The target was a guanylate kinase-like domain-containing protein from Emiliania huxleyi.

Target sequence: MGEHVSVVVLVGPSGAGKSTLQDAVAARHPDRVLRAVSHTTRAPREGEVDGREYNFVDRAAFEALANAGAFVETAEYSGNQYGSGATARQAAQQGKVCLQVLEPKGAESFRRLRDELGCRFVFVTAPREELVKRI

Starting nanobody, numbered sequentially along its chain: QVKLEESGGGLVQAGGSLRLSCAASGRIEEILVMGWFRQTPGKERELVAAINWDGSKTHYADSVKGRFTISRDNAKSTVYLQMNSLKPEDTAVYYCAAIIVRGGGKYWGPGTQVTVSS

Predicted starting complex, target first:
Amino acid sequence: MGEHVSVVVLVGPSGAGKSTLQDAVAARHPDRVLRAVSHTTRAPREGEVDGREYNFVDRAAFEALANAGAFVETAEYSGNQYGSGATARQAAQQGKVCLQVLEPKGAESFRRLRDELGCRFVFVTAPREELVKRI
Amino acid sequence: QVKLEESGGGLVQAGGSLRLSCAASGRIEEILVMGWFRQTPGKERELVAAINWDGSKTHYADSVKGRFTISRDNAKSTVYLQMNSLKPEDTAVYYCAAIIVRGGGKYWGPGTQVTVSS
């Protein structure tokens, strides 16, 4: 697994264009790349689309996913649960690559899974156009 | 789409055993977790057991630990629930569920009745 890459983590400061880069790469490689989407038990807000902002699940489904190890991290906020990393595990299962956007503190959890998931970290400090060419 | 079909339910005396099977078909490569839920009339479905994509991690409700075992075949298309030392309180409709990453995707089978008599 260390030589097989299943997760590319885009890490960098707010406003560096990480999400724009994520979207561009995923759109260019739709059969091989999965955009990471977290799970939540909260209801969708007006204008949100299931599978875009979050994967919206009920509490029972969230608990089954969490207890079976589908998430890298979970958190609770305002009575709702949030879980990240399921897309990365799906990508590994399917032989695809998950693009995960994280702030530096969140990247530590994925770093501990480097050998399990084949993570690579890309620090985003360059203009969007240059980074898209590299992927 | 994922389609699930359960089998193996029935009537059994307390202390007995049953083995439930759930066959998944369709886009099974998207499944991250399969599991069993159960429901009695007028109550919400409760999680009984879950197993992850490669079978390496399982979870059980406290009420069934030590008595029920969830397993998955090598193709990961069929999940089993071995239910031993059954109690009348285990009487319920048992539903197989498959949980995928995308879009609140939880697929249910039609359910199989398990009835445990005293």

All structures and binding outcomes here came from prediction, and none was measured.

When Trp53 to Pro, Ile99 to Phe and Val101 to Leu were applied to the binder, predicted binding went up. In CDR3, Phe99 kept the isoleucine's contacts with target Ala61 and Leu65 and added Ala64, plausibly because the small alanines left room for a ring against this helix. Leu101, in the same loop, lost a backbone hydrogen bond to target His39 but kept the one to Asn55, and added Thr87 to its packing against Ala86 and Gln90. In CDR2, Pro53 gave up the tryptophan's contacts with target Ala70 and Arg89, retaining Gln93. No edit could be credited separately, and all three entered the reference, the best design so far.

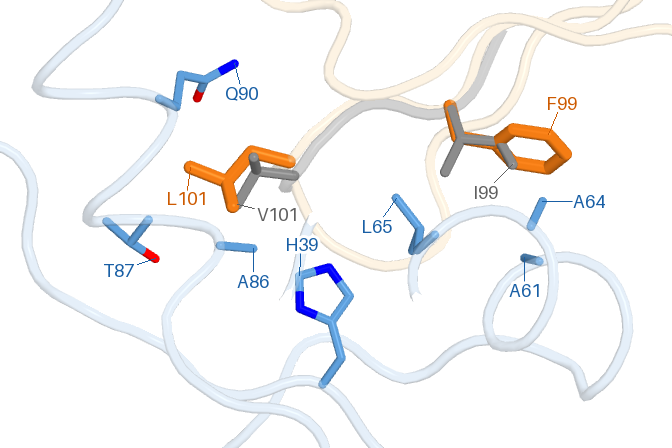
Val101 to Leu and Ile99 to Phe, with old side chains gray, new ones orange, and target residues including Ala61, Leu65, Ala86 and Gln90 blue. Dashes in these pictures mark polar contacts in a single prediction; the text goes by what most predictions agree on, which may be fewer bonds.

Bearing Leu101 to Phe and Gly103 to Asn, both in CDR3, the binder was predicted to bind less strongly. In the reference, both positions made backbone hydrogen bonds to target Asn55. The mutant could not be placed reliably on the target, so crowding of the loop by the larger side chains was only a guess. Neither edit was kept.

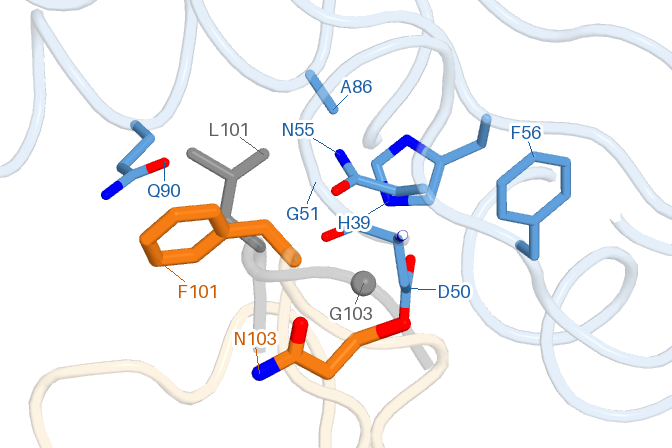
Leu101 to Phe and Gly103 to Asn, with target His39, Asp50, Asn55 and Gln90.

Within the binder's CDR2, Lys57 to His left the computed affinity about the same. The lysine had rested on target Ala68, and the histidine also reached Gly69, at the end of the helix. Elsewhere, binder Leu47 lost target Ala64 and binder Gly103 lost its hydrogen bond to Asn55. Neither Ala68 nor Gly69 is charged, which may be why the lysine's charge seemed dispensable. The reference kept Lys57.

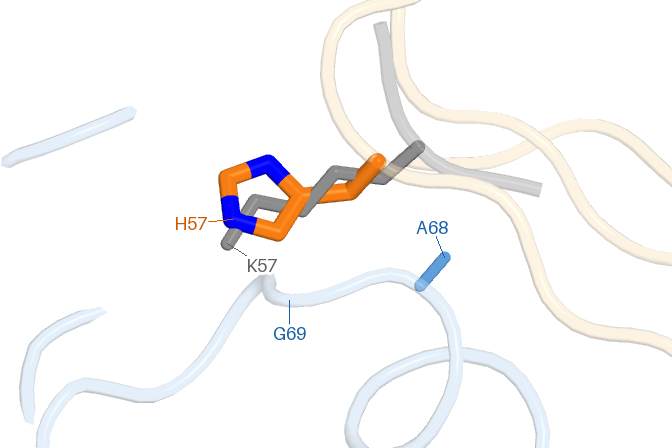
Lys57 to His, with target Ala68 and Gly69.

Lys57 to Leu with Phe99 to Tyr yielded a binder expected to grip the target far less firmly than the reference. No dependable model of the complex emerged. Phe99 had lain on the nonpolar patch of target Ala61, Ala64 and Leu65, where a tyrosine hydroxyl might have been buried without a partner, but the leucine replacing the lysine beside Ala68 could also have been responsible. Both were dropped.

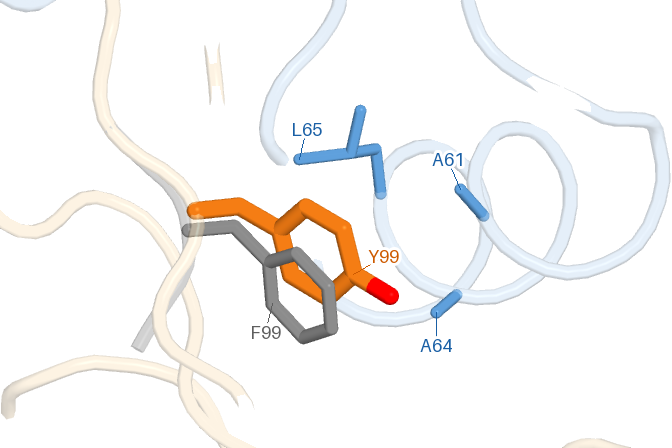
Phe99 to Tyr, with target Ala61, Ala64 and Leu65.

With Ile31 to Thr in CDR1 and Arg102 to Thr in CDR3, predicted binding rose sharply. Arg102 had only grazed target Asn55, whereas Thr102 settled against the helix bearing Ala86, Thr87 and Gln90 and made a hydrogen bond to Gln90. A short side chain with both a methyl and a hydroxyl seemed well suited to that partly polar surface. Binder Leu101 also gained target Ala70. Position 31 stayed peripheral, brushing target Gln93 instead of Gln90, while its neighbours Glu30 and Leu32 lost their contacts with Gln90. The new contacts pointed to position 102, although this mutant could not separate the edits. Both joined the reference.

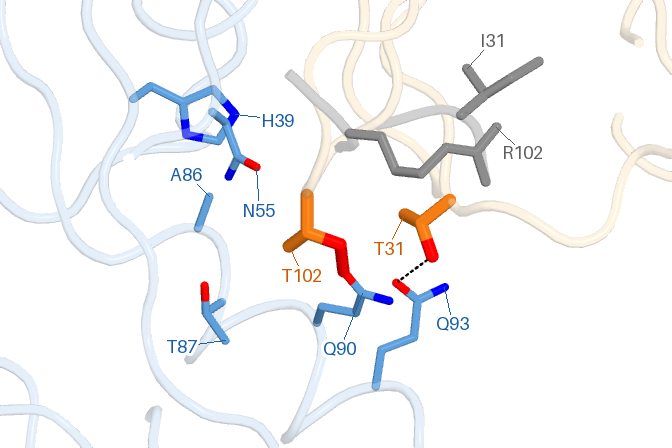
Arg102 to Thr and Ile31 to Thr, with the old binder laid onto the new pose beside target Asn55, Ala86, Thr87, Gln90 and Gln93.

Carrying Phe99 to Val, Ile100 to Leu and Gly103 to Pro, all in CDR3, the binder bound less strongly in the prediction. Val99 held target Ala61 and Leu65 but fell short of Ala64, and Leu100 lost the isoleucine's faint contacts with His39 and Leu65. Pro103 lay against target Asp50 and Gly51, where the glycine had skimmed His39, Asn55 and Val57. The binder shifted, and its Leu101 lost a backbone hydrogen bond to target His39, along with packing on Ala70 and Ala86. Either the smaller side chain at 99 or a stiffer loop might have mattered, and the reference stood.

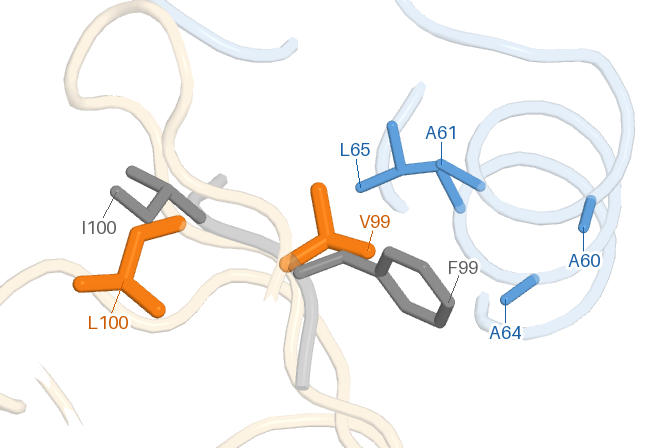
Phe99 to Val and Ile100 to Leu, with target Ala60, Ala61, Ala64 and Leu65.

Within CDR3, Phe99 to Tyr and Leu101 to Ser greatly decreased the modelled affinity. The binder moved on the target, and Tyr99 retained only Leu65 of the nonpolar patch. Ser101 made a hydrogen bond to target Gln90 but lacked the leucine's packing on Ala70, Ala86 and Gln90 and its backbone bond to His39. Binder Thr102 also slipped off Ala86 and Thr87. A new polar contact apparently could not make up for so much lost packing. Tyr99 had now appeared in two much weaker mutants, though never alone, and both edits were discarded.

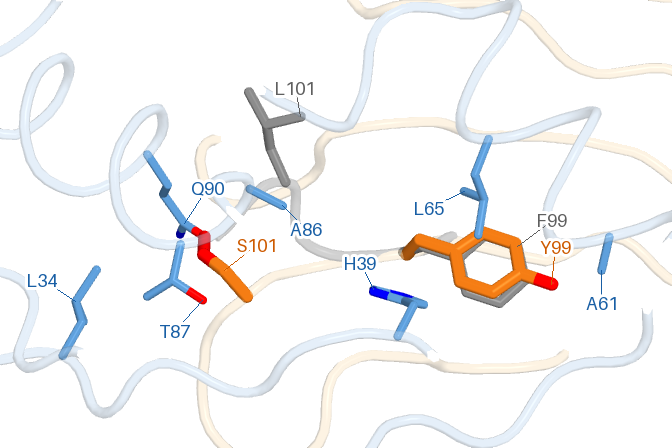
Leu101 to Ser and Phe99 to Tyr, with the old binder laid onto the new pose beside target His39, Ala61, Leu65, Ala86 and Gln90.

Thr31 to Ser, Ala50 to Tyr and Phe99 to Pro gave a binder predicted to hold the target far less firmly, with no trustworthy pose to inspect. Thr31 had made only glancing contact with target Gln93. Ala50, in CDR2, had just reached target Ala64 and Ala68, so a tyrosine there may have been too bulky, while proline removed the ring at 99 and would have constrained the backbone. None was carried forward.

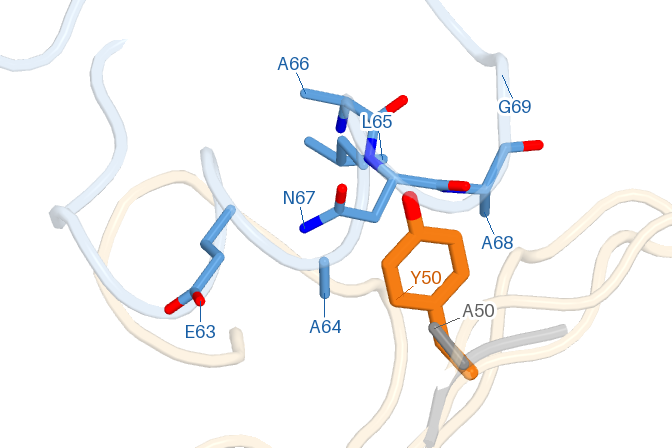
Ala50 to Tyr, with the mutant laid onto the earlier design's pose beside target Ala64, Leu65, Asn67 and Ala68.

When Thr102 to Arg was applied alone, predicted binding went down. The restored arginine again only grazed target Asn55, giving up the packing on Ala86, Thr87 and Gln90 and the hydrogen bond to Gln90. Binder Leu101 also lost target Ala70. This reversal isolated position 102 as a contributor to the earlier gain, without excluding a share for Thr31. The reference kept Thr102.

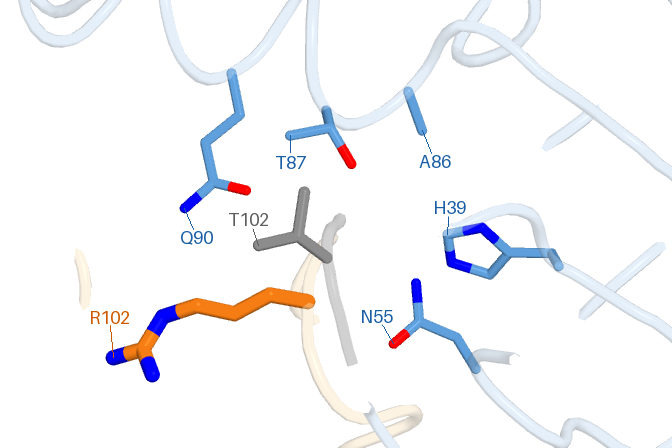
Thr102 to Arg, with target Asn55, Ala86, Thr87 and Gln90.

Bearing Gly103 to Ser, the binder was computed to bind more strongly. Like the glycine, the serine lightly touched target His39, Asn55 and Val57, and it added a faint contact with Asp50, while binder Thr102 lost Ala86 and Thr87. These contacts did not explain the gain. Serine may have steadied CDR3 while remaining small enough to fit beside the target's loops. This mutant became the reference.

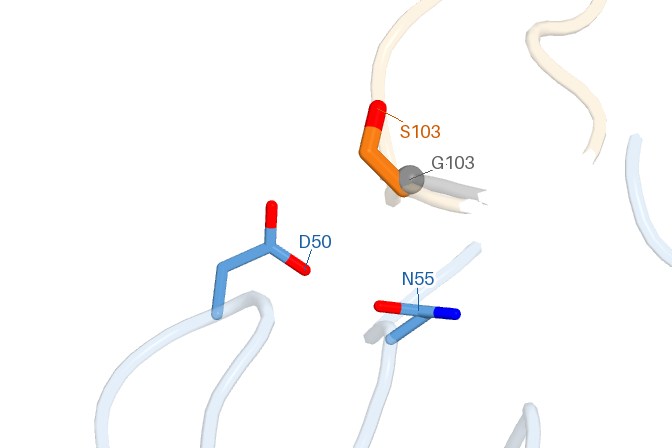
Gly103 to Ser, with target Asp50 and Asn55.

Within CDR2, Asp54 to Leu did not appreciably alter the predicted affinity. The aspartate had made no persistent contact, and the leucine leaned on target Gln93. Nonpolar contact with a flexible, polar side chain at the rim of the site probably offered little, and Asp54 stayed.

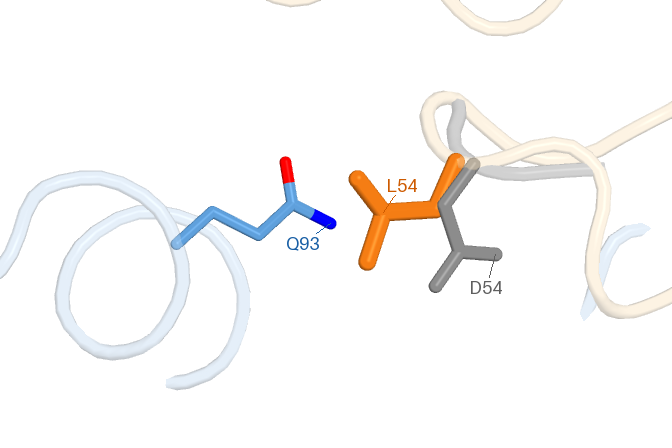
Asp54 to Leu, with target Gln93.

Val33 to Ile, in CDR1, produced a binder expected to grip less firmly than the reference. Both side chains sat against target Leu65 and Ala68, so the contacts gave no explanation. Perhaps the valine already filled the space and the extra carbon crowded it. Val33 was retained.

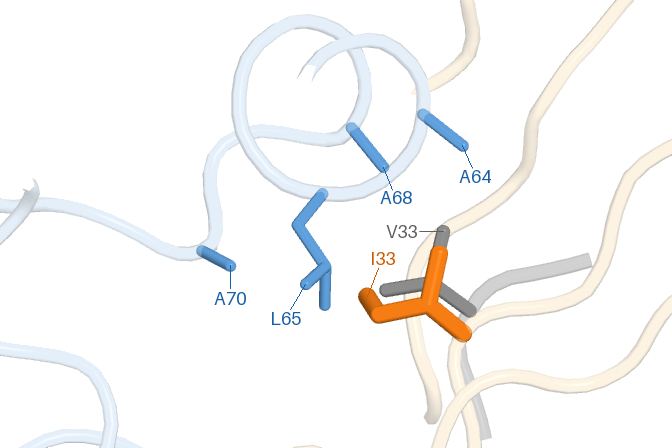
Val33 to Ile, with target Ala64, Leu65, Ala68 and Ala70.

With Glu30 to Ser, Ser56 to Thr and Gly105 to Ala, one in each CDR, predicted binding fell. None of the original residues had steadily touched the target. Ser30 now brushed target Gln93 and Ala105 brushed Asp50, while Thr56 stayed clear. Binder Lys106 gained packing on target Asp58, but Leu101 lost Ala70. An indirect effect on loop shape was possible, and the reference was unchanged.

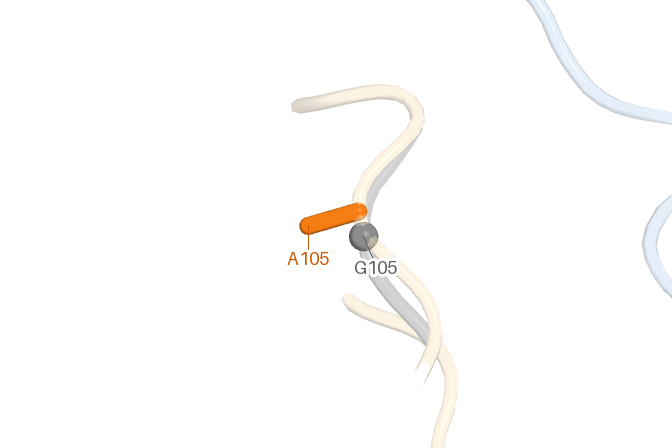
Gly105 to Ala, with no target residue close enough to be drawn.

Carrying Lys57 to His and Gly105 to Ala, the binder was predicted to bind less strongly. In this reference Lys57 lay against target Ala68 and Gly69, whereas the histidine only skimmed Ala68. Position 105 made no lasting contact as either residue. His57 had been neutral in an earlier background and Ala105 had now featured in two weaker mutants, suggesting, without proving, that CDR3 benefited from glycine's backbone freedom there. Neither edit was adopted.

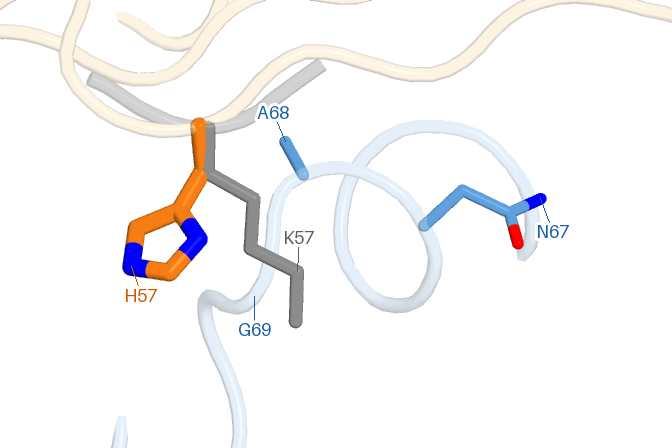
Lys57 to His, with target Asn67, Ala68 and Gly69.

Within CDR2, His59 to Tyr left the modelled affinity essentially unchanged. The tyrosine preserved the packing against target Asn67 but lost the histidine's hydrogen bond to it. That bond may have been worth little, or the larger ring may have compensated. His59 remained.

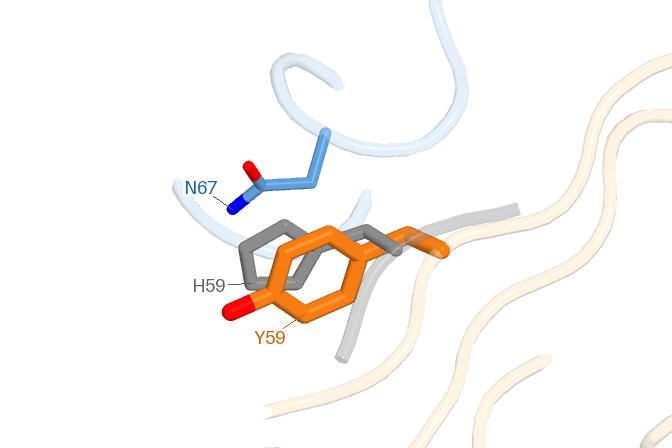
His59 to Tyr, with target Asn67.

The best design was therefore the Gly103 to Ser mutant, which also carried Thr31, Pro53, Phe99, Leu101 and Thr102. It was predicted to bind far better than the starting nanobody, through a confidently modelled interface.

Final sequence: QVKLEESGGGLVQAGGSLRLSCAASGRIEETLVMGWFRQTPGKERELVAAINPDGSKTHYADSVKGRFTISRDNAKSTVYLQMNSLKPEDTAVYYCAAFILTSGGKYWGPGTQVTVSS

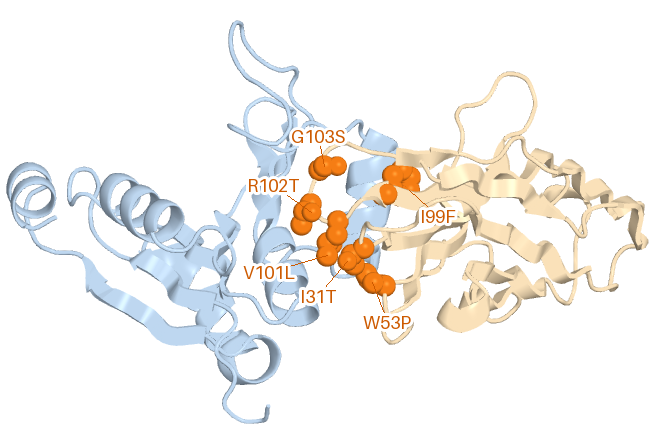
The final complex, with the target pale blue, the binder pale orange, and side chains that differ from the start as orange spheres.

Overall, the predictions favored closely fitted, mostly nonpolar side chains against the target's alanine-rich helix. Binder Phe99 covered Ala61, Ala64 and Leu65, Val33 met Leu65 and Ala68, and framework Phe37 and Leu47 lay against Ala60, Glu63 and Ala64. Binder Asn52, Lys57 and His59 lined the far end of that helix, where position 59 accepted either ring tried. Toward the helix bearing target Ala86 and Gln90, the preferred arrangement was leucine at 101, its backbone bonded to target His39, followed by small polar residues, Thr102 and Ser103. Binder Gly104 made a backbone hydrogen bond to target Asp50, and Lys106 formed a salt bridge with Asp58, though neither was varied.

The predictions disfavored Arg102 and Ile33, each tested alone. Less certainly, since they came only in combinations, they argued against tyrosine, valine or proline at 99, phenylalanine or serine at 101, asparagine or proline at 103, tyrosine at 50 and alanine at 105.